Side chains at the interface of a minibinder and a Rhizobium esterase

The starting design was a helical minibinder of 64 residues, modelled with its first two helices against a helix, a strand and nearby loops of its target, a pimeloyl-ACP methyl ester carboxylesterase from an unclassified Rhizobium. All the structures and effects on binding described here were computed by a prediction model, and none was measured in a laboratory.

Target sequence: MKTRIAFKRDDADLSVYDCGTGKALLFQHGLGGNEAQVAQVIPEGLDWRRITTECRGHGSSTLGTRHPFSIAMFAADVIAAADEKGVDRFIAGGVSMGAAIALHLAKTYPERVMGLLLVRPAWSFARAPDNLAPIREIAALLRSHSPADGQALFAGSATAERLRMDAPDNLASLLGYFERPDAPDFADVLCDIASDGTGVLQEDAAKLSVPALVLGNRQDAIHPLAVAQVIADTLPNAHFLEVPAKAADAEAHFAAVRAVLQQFLTTEFKHRSVAQP

Starting design: SARARLEFFKNLLDLLDAQGMSDESFKAVLELFADGFRRAGHDDLADELRAHYEALMEAFRARQ

The two are predicted to dock like this:
Amino acid sequence: MKTRIAFKRDDADLSVYDCGTGKALLFQHGLGGNEAQVAQVIPEGLDWRRITTECRGHGSSTLGTRHPFSIAMFAADVIAAADEKGVDRFIAGGVSMGAAIALHLAKTYPERVMGLLLVRPAWSFARAPDNLAPIREIAALLRSHSPADGQALFAGSATAERLRMDAPDNLASLLGYFERPDAPDFADVLCDIASDGTGVLQEDAAKLSVPALVLGNRQDAIHPLAVAQVIADTLPNAHFLEVPAKAADAEAHFAAVRAVLQQFLTTEFKHRSVAQP
Amino acid sequence: SARARLEFFKNLLDLLDAQGMSDESFKAVLELFADGFRRAGHDDLADELRAHYEALMEAFRARQ
């Protein structure tokens, strides 16, 4: 049974979801997402305890007043939730922003993180990656226009025209930022996070030897396959896999992601302790 | 290793089949994995993976 609790961080009230039993998997959603996005990629009947913290301003969690927002701040919230739930060691994972949080956790709390699950990462080892420029454009429009006016301006932009041709699934998701009930207040989250980085340099990642799974797909301008590839090439013990493009076949995409996660968790963590003296 | 990756893909495809993935989606996933081998210079493993799929599809046709 899935349970949800409120958890206070600074002046933000965060929703924390706790599902299942056994070894812990801390798995976070993407920028603008929520726990439902995580549930979409987690296998049914998973033999792991999955904990998801809805980051500040996401889902049922309040925004708070502490600025700037950062991947490091969200990672600190995830660790605090783990401590509150009595979880010492865990696999860190997530989608997009959640993958960035997971990578940050592995660098900052190496004794806590026993594996990585990185689904469609958007950040590798630099701040403010170019692939997130459309999100920074949207944040700027939300700061200077009403959501409706900003959406119309974005939809008519050169950026939207290119996305319409090359990555229409990304365009639909990006237009959705203007349709959030909290869109004006969420603009700072969009700007700050899309301008941030994981806090993990390439040389840091090269020393992170935990088992890792890195999944990417094509037809995704926000989460380019090359980003997943660079991370997987850098992590010493990573498995890279291309999954069906979400834009081409969402059902196949999600089914493949769920199946890969299930197989990876079963294979790598059933035998890990014997192989590592 | 490339051989270990082949076995991983076979187990994964078996799992997707068991979960009732549509024939069209299954073929798309199979071709994606095989093309990944081809791009990595493992045409023989791409062919081997496809051959494994053909055996599974024959079993499906025989069952229908």

On the binder's first helix, F8, L12, L15 and L16 lay along the target helix that carries A255, A259, V260, Q262 and Q263. Binder residues F9 and F33 met L241 on the target strand, and M21, in the binder's loop, rested on target A252. From the second helix, V29 and L32 covered the target stretch from E242 to P244, while S25 hydrogen-bonded to target D249. Binder R39 formed a salt bridge with target E242 but also sat near the like charge of target R218.

The first mutant carried L15V, shortening a first-helix leucine that lay against target A259 and Q262. Predicted binding was essentially unchanged, and the swap was not kept. The valine only grazed A259, which suggests that the leucine's longer reach contributed little.

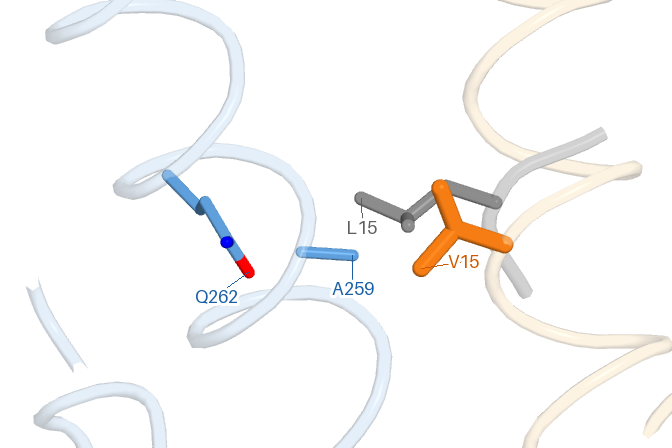
The L15V swap beside target A259 and Q262, with the old side chain in gray, the new one in orange and target residues in blue. Here and below, any dashes link polar atoms that lie close in one sampled model; a bond that most other predictions lack is treated as absent in the text.

The next mutant combined L16K and F33S. Binder L16 had covered target A255 and A259, and F33 had leaned on target L241. The predicted effect was negative relative to the start. The model could not place this binder with confidence, so there were no new contacts to read. Losing nonpolar surface on both helices is a plausible cause, though the cost cannot be assigned to either swap.

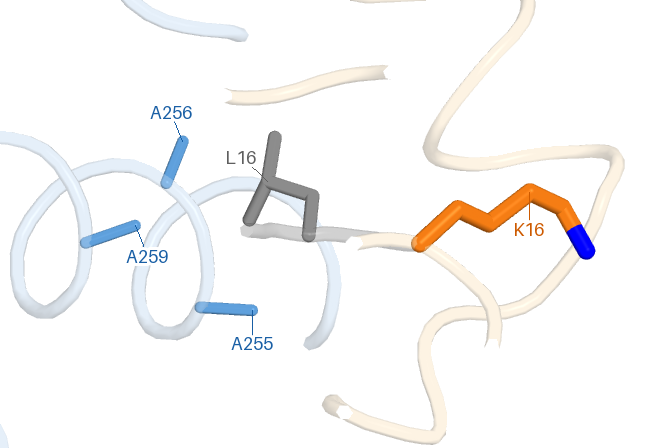
L16K near target A255, A256 and A259, with the mutant laid onto the earlier design's pose.

F33Q was then tried alone, exchanging the ring that met target L241 for a polar amide. This mutant was inferior to the start by the score. Its position on the target was also uncertain. Glutamine probably could not replace the ring's hydrophobic packing, whether against the target or within the binder.

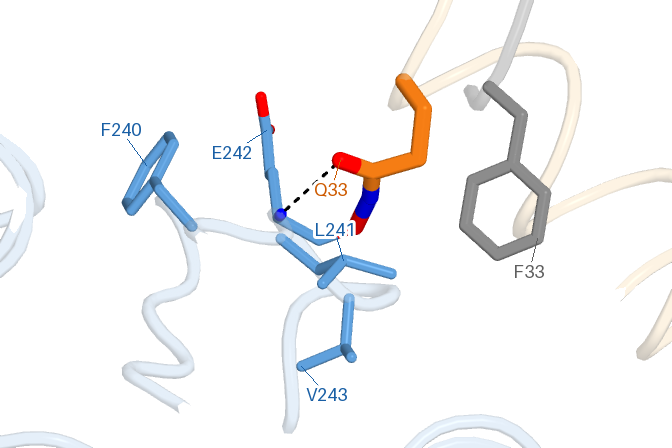
F33Q with target residues F240, L241, E242 and V243.

F9N and L12Q came together on the first helix, where F9 had touched target L241 and L12 had sat on target A259 and V260. The pair was predicted to weaken binding, and no reliable arrangement of the complex emerged. Those target side chains offer an amide no hydrogen-bonding partner, which may explain the result, although neither swap was tested separately.

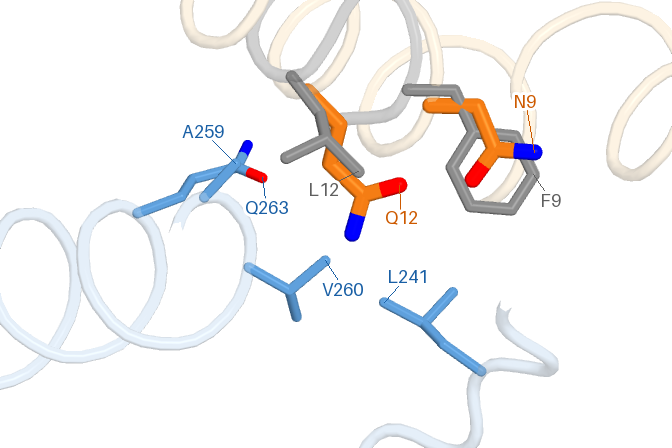
F9N and L12Q with target L241, A259, V260 and Q263.

Another mutant paired L16G with L32R, replacing the leucine over target A255 and A259 and the one along target E242, V243 and P244. Predicted binding was reduced, again without a trustworthy placement. Glycine removes the side chain and tends to destabilize a helix, while arginine might bring unwelcome positive charge toward target R218. Either or both could have been responsible.

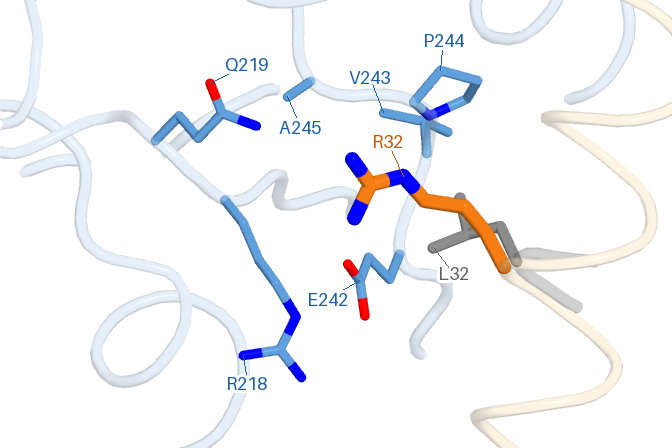
L32R overlaid on the earlier design's pose, among target residues including R218, E242, V243 and P244.

F33K put a positive charge in place of the second-helix ring beside target L241. The predicted effect was strongly negative, and the start remained the best design so far. The model gave no dependable binding mode. Taken with the glutamine result, this suggests that position 33 needed a nonpolar side chain and that burying a charge there was especially costly.

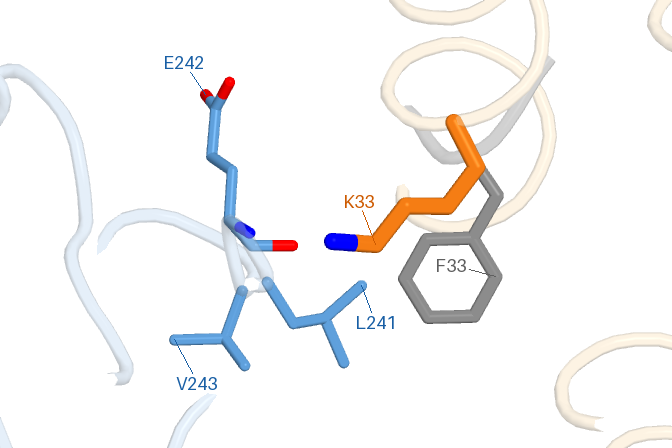
F33K superimposed on the earlier design's pose, next to target L241, E242 and V243.

F60R changed a phenylalanine on the binder's third helix that had no consistent contact with the target. Predicted binding was improved, and this mutant became the best design so far. The arginine made no lasting contact either. Elsewhere, binder F8 picked up target F264, while binder F33 lost its packing against target L241. A small shift in how the binder sat may have mattered, but the contacts do not clearly explain the gain.

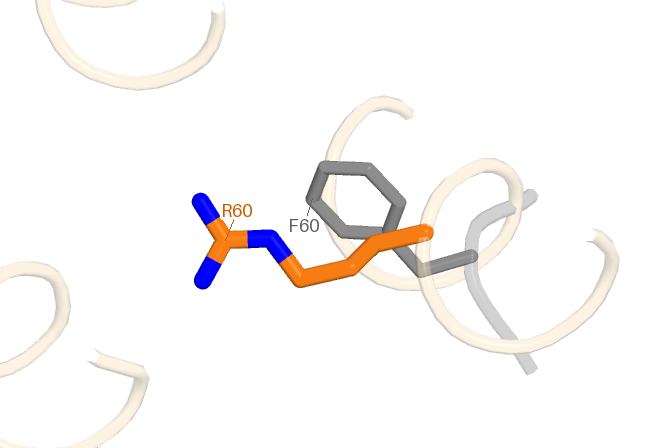
F60R on the binder, with no target residue near enough to be drawn.

With F60R in place, R5K altered a first-helix arginine that only brushed target H239, F240 and L241. The predicted effect was about neutral, so arginine stayed. Lysine had no persistent contact with the target, implying that those light touches were dispensable.

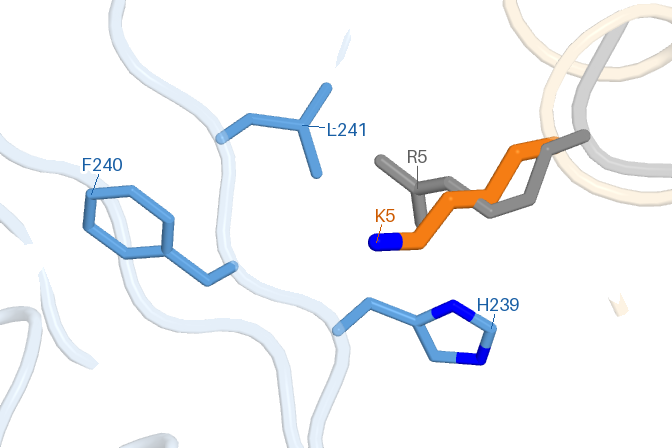
R5K alongside target H239, F240 and L241.

L12V, also made on the F60R design, trimmed the leucine that sat on target A259 and V260. This swap was predicted to strengthen binding greatly and was carried forward. Valine retained both neighbors and added target Q263. Binder F8 now reached target V260 too, although binder V29 came away from target P244. A shorter side chain that was still hydrophobic, unlike the earlier glutamine, probably let the first helix settle more snugly against the target helix.

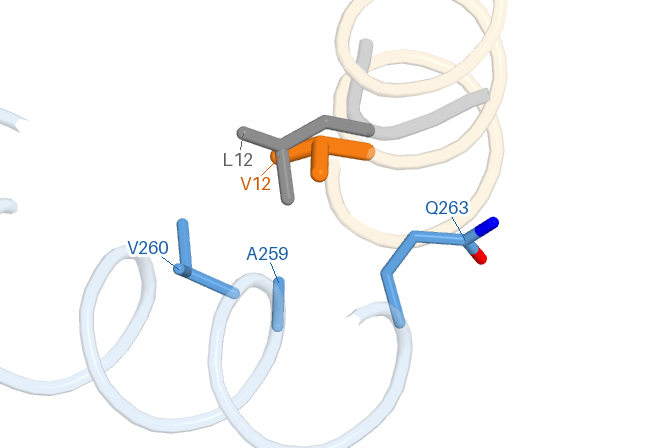
L12V facing target A259, V260 and Q263.

F9W and F33M were then applied together. At this stage binder F9 rested on target L241, and F33 only skimmed target E242. By the score, the mutant was far inferior to the best design so far and was dropped. Tryptophan touched target L241 and V260, methionine had no stable target contact, and binder V29 regained target P244. The added contacts do not account for the loss. The larger ring may have disturbed the fit, or the binder's core may have needed F33, but the pair does not separate these possibilities.

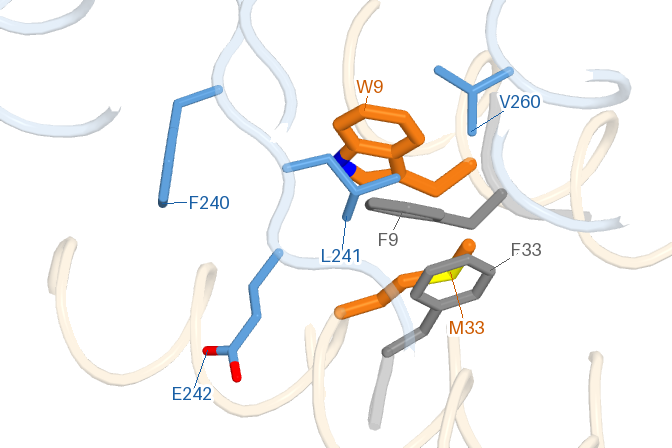
F9W and F33M with target F240, L241, E242 and V260.

L16V and M21V shortened a first-helix leucine on target A255 and A259 and the loop methionine on target A252. The predicted effect was positive, and both swaps joined F60R and L12V in the best design so far. V16 kept only A255, and V21 lay against target E251. Binder Q19 now nestled against target A255, hydrogen-bonding to its backbone and to target R258. The smaller side chains may have made room for these polar contacts, though the credit belongs to the pair.

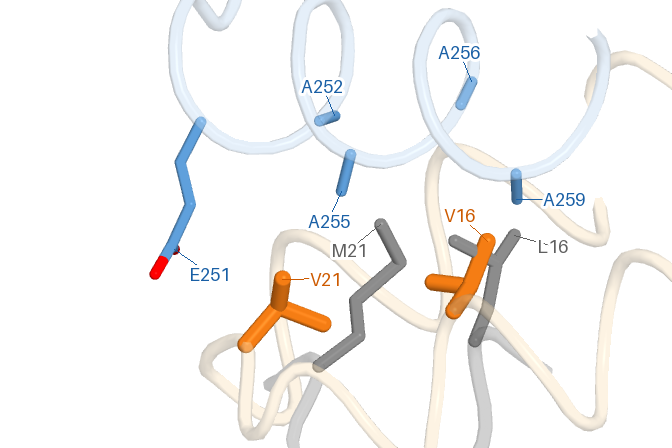
L16V and M21V near target E251, A252, A255, A256 and A259.

V29F enlarged a second-helix valine that by now sat on target A252 and A256. Predicted binding was reduced, and valine was retained. The ring touched those alanines as well as target P244 and A255, but binder V12 lost target A259, binder V16 lost target A255, and the backbone of binder S22 lost its hydrogen bond to target E251. The ring seems to have acted as a wedge, lifting other parts of the binder away.

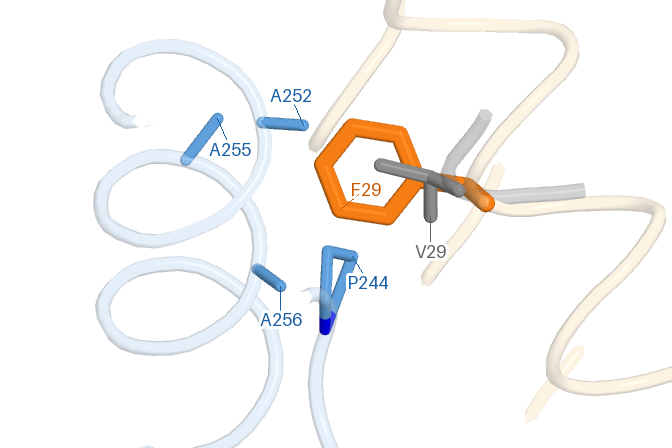
V29F among target P244, A252, A255 and A256.

N11S and L32N changed a first-helix asparagine touching target Q263 and the leucine along target E242, V243 and P244. The mutant was roughly level with the best design so far by the score and was not adopted. Serine still met Q263, while the new asparagine lay against V243 and P244 and hydrogen-bonded to the backbone of E242. Binder F33 also gained target A256 and V260. These interactions may have offset the loss of leucine's nonpolar surface.

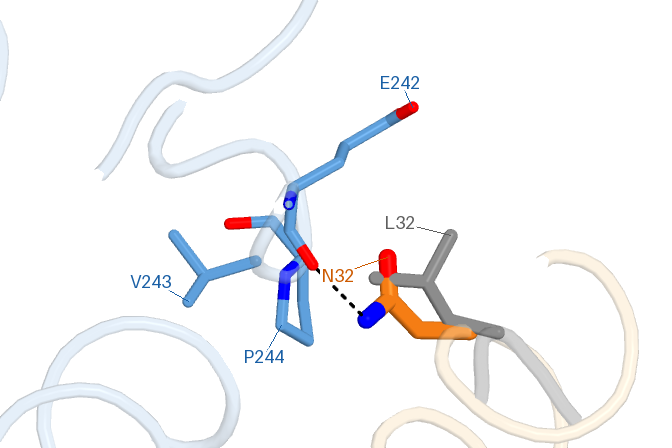
L32N beside target E242, V243 and P244.

L32T replaced the same leucine, over target E242, V243 and P244, with a small branched residue bearing a hydroxyl. It left predicted binding about unchanged, and leucine stayed. Threonine kept the same neighbors, so this site appeared to accept modest, uncharged side chains whether polar or not.

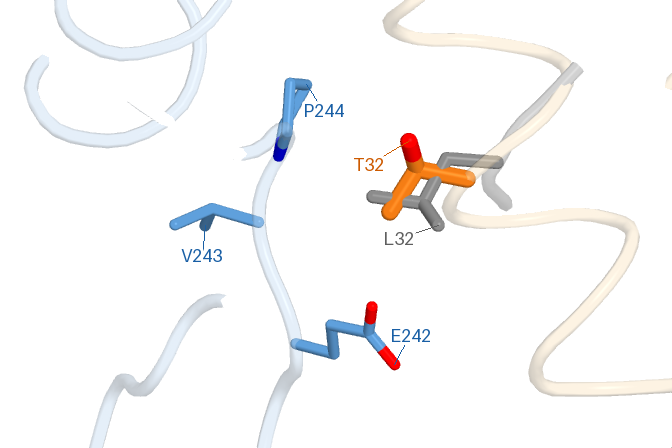
L32T beside target E242, V243 and P244.

The best design overall carried L12V, L16V, M21V and F60R. It was far superior to the start by the score, and its interface was predicted with confidence.

Final design: SARARLEFFKNVLDLVDAQGVSDESFKAVLELFADGFRRAGHDDLADELRAHYEALMEARRARQ

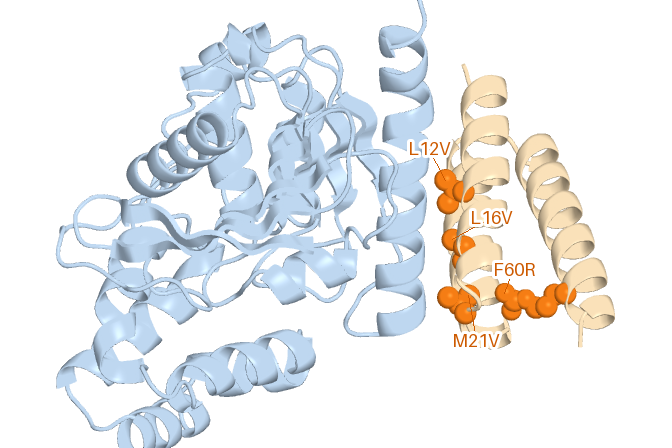
The whole final complex, with the target in pale blue, the binder in pale orange and the side chains that differ from the start as orange spheres.

Against this target, the predictions favored a close, mostly hydrophobic fit along the alanine-rich helix. Binder F8 spread its ring over target L241, V260, Q263 and F264, with F9 also on L241, although F8 was never varied and F9 never alone. Compact nonpolar side chains suited the positions facing that helix: valine most clearly at binder position 12, at 29, and jointly at 16 and 21. At the rim, binder Q19, S22 and S25 supplied hydrogen bonds in the region of target D249, E251, A255 and R258. Phenylalanine was preferred at binder position 33 despite its limited final contact, and arginine was preferred to phenylalanine at 60, away from the interface.

Binder positions 5, 15 and 32 tolerated smaller side chains, as did 11 in a paired swap. The predictions argued against a polar or charged residue at 33 and a bulky ring at 29. With less certainty, because the swaps came in pairs, they also disfavored amides at 9 and 12, tryptophan at 9, methionine at 33, lysine or glycine at 16, and arginine at 32.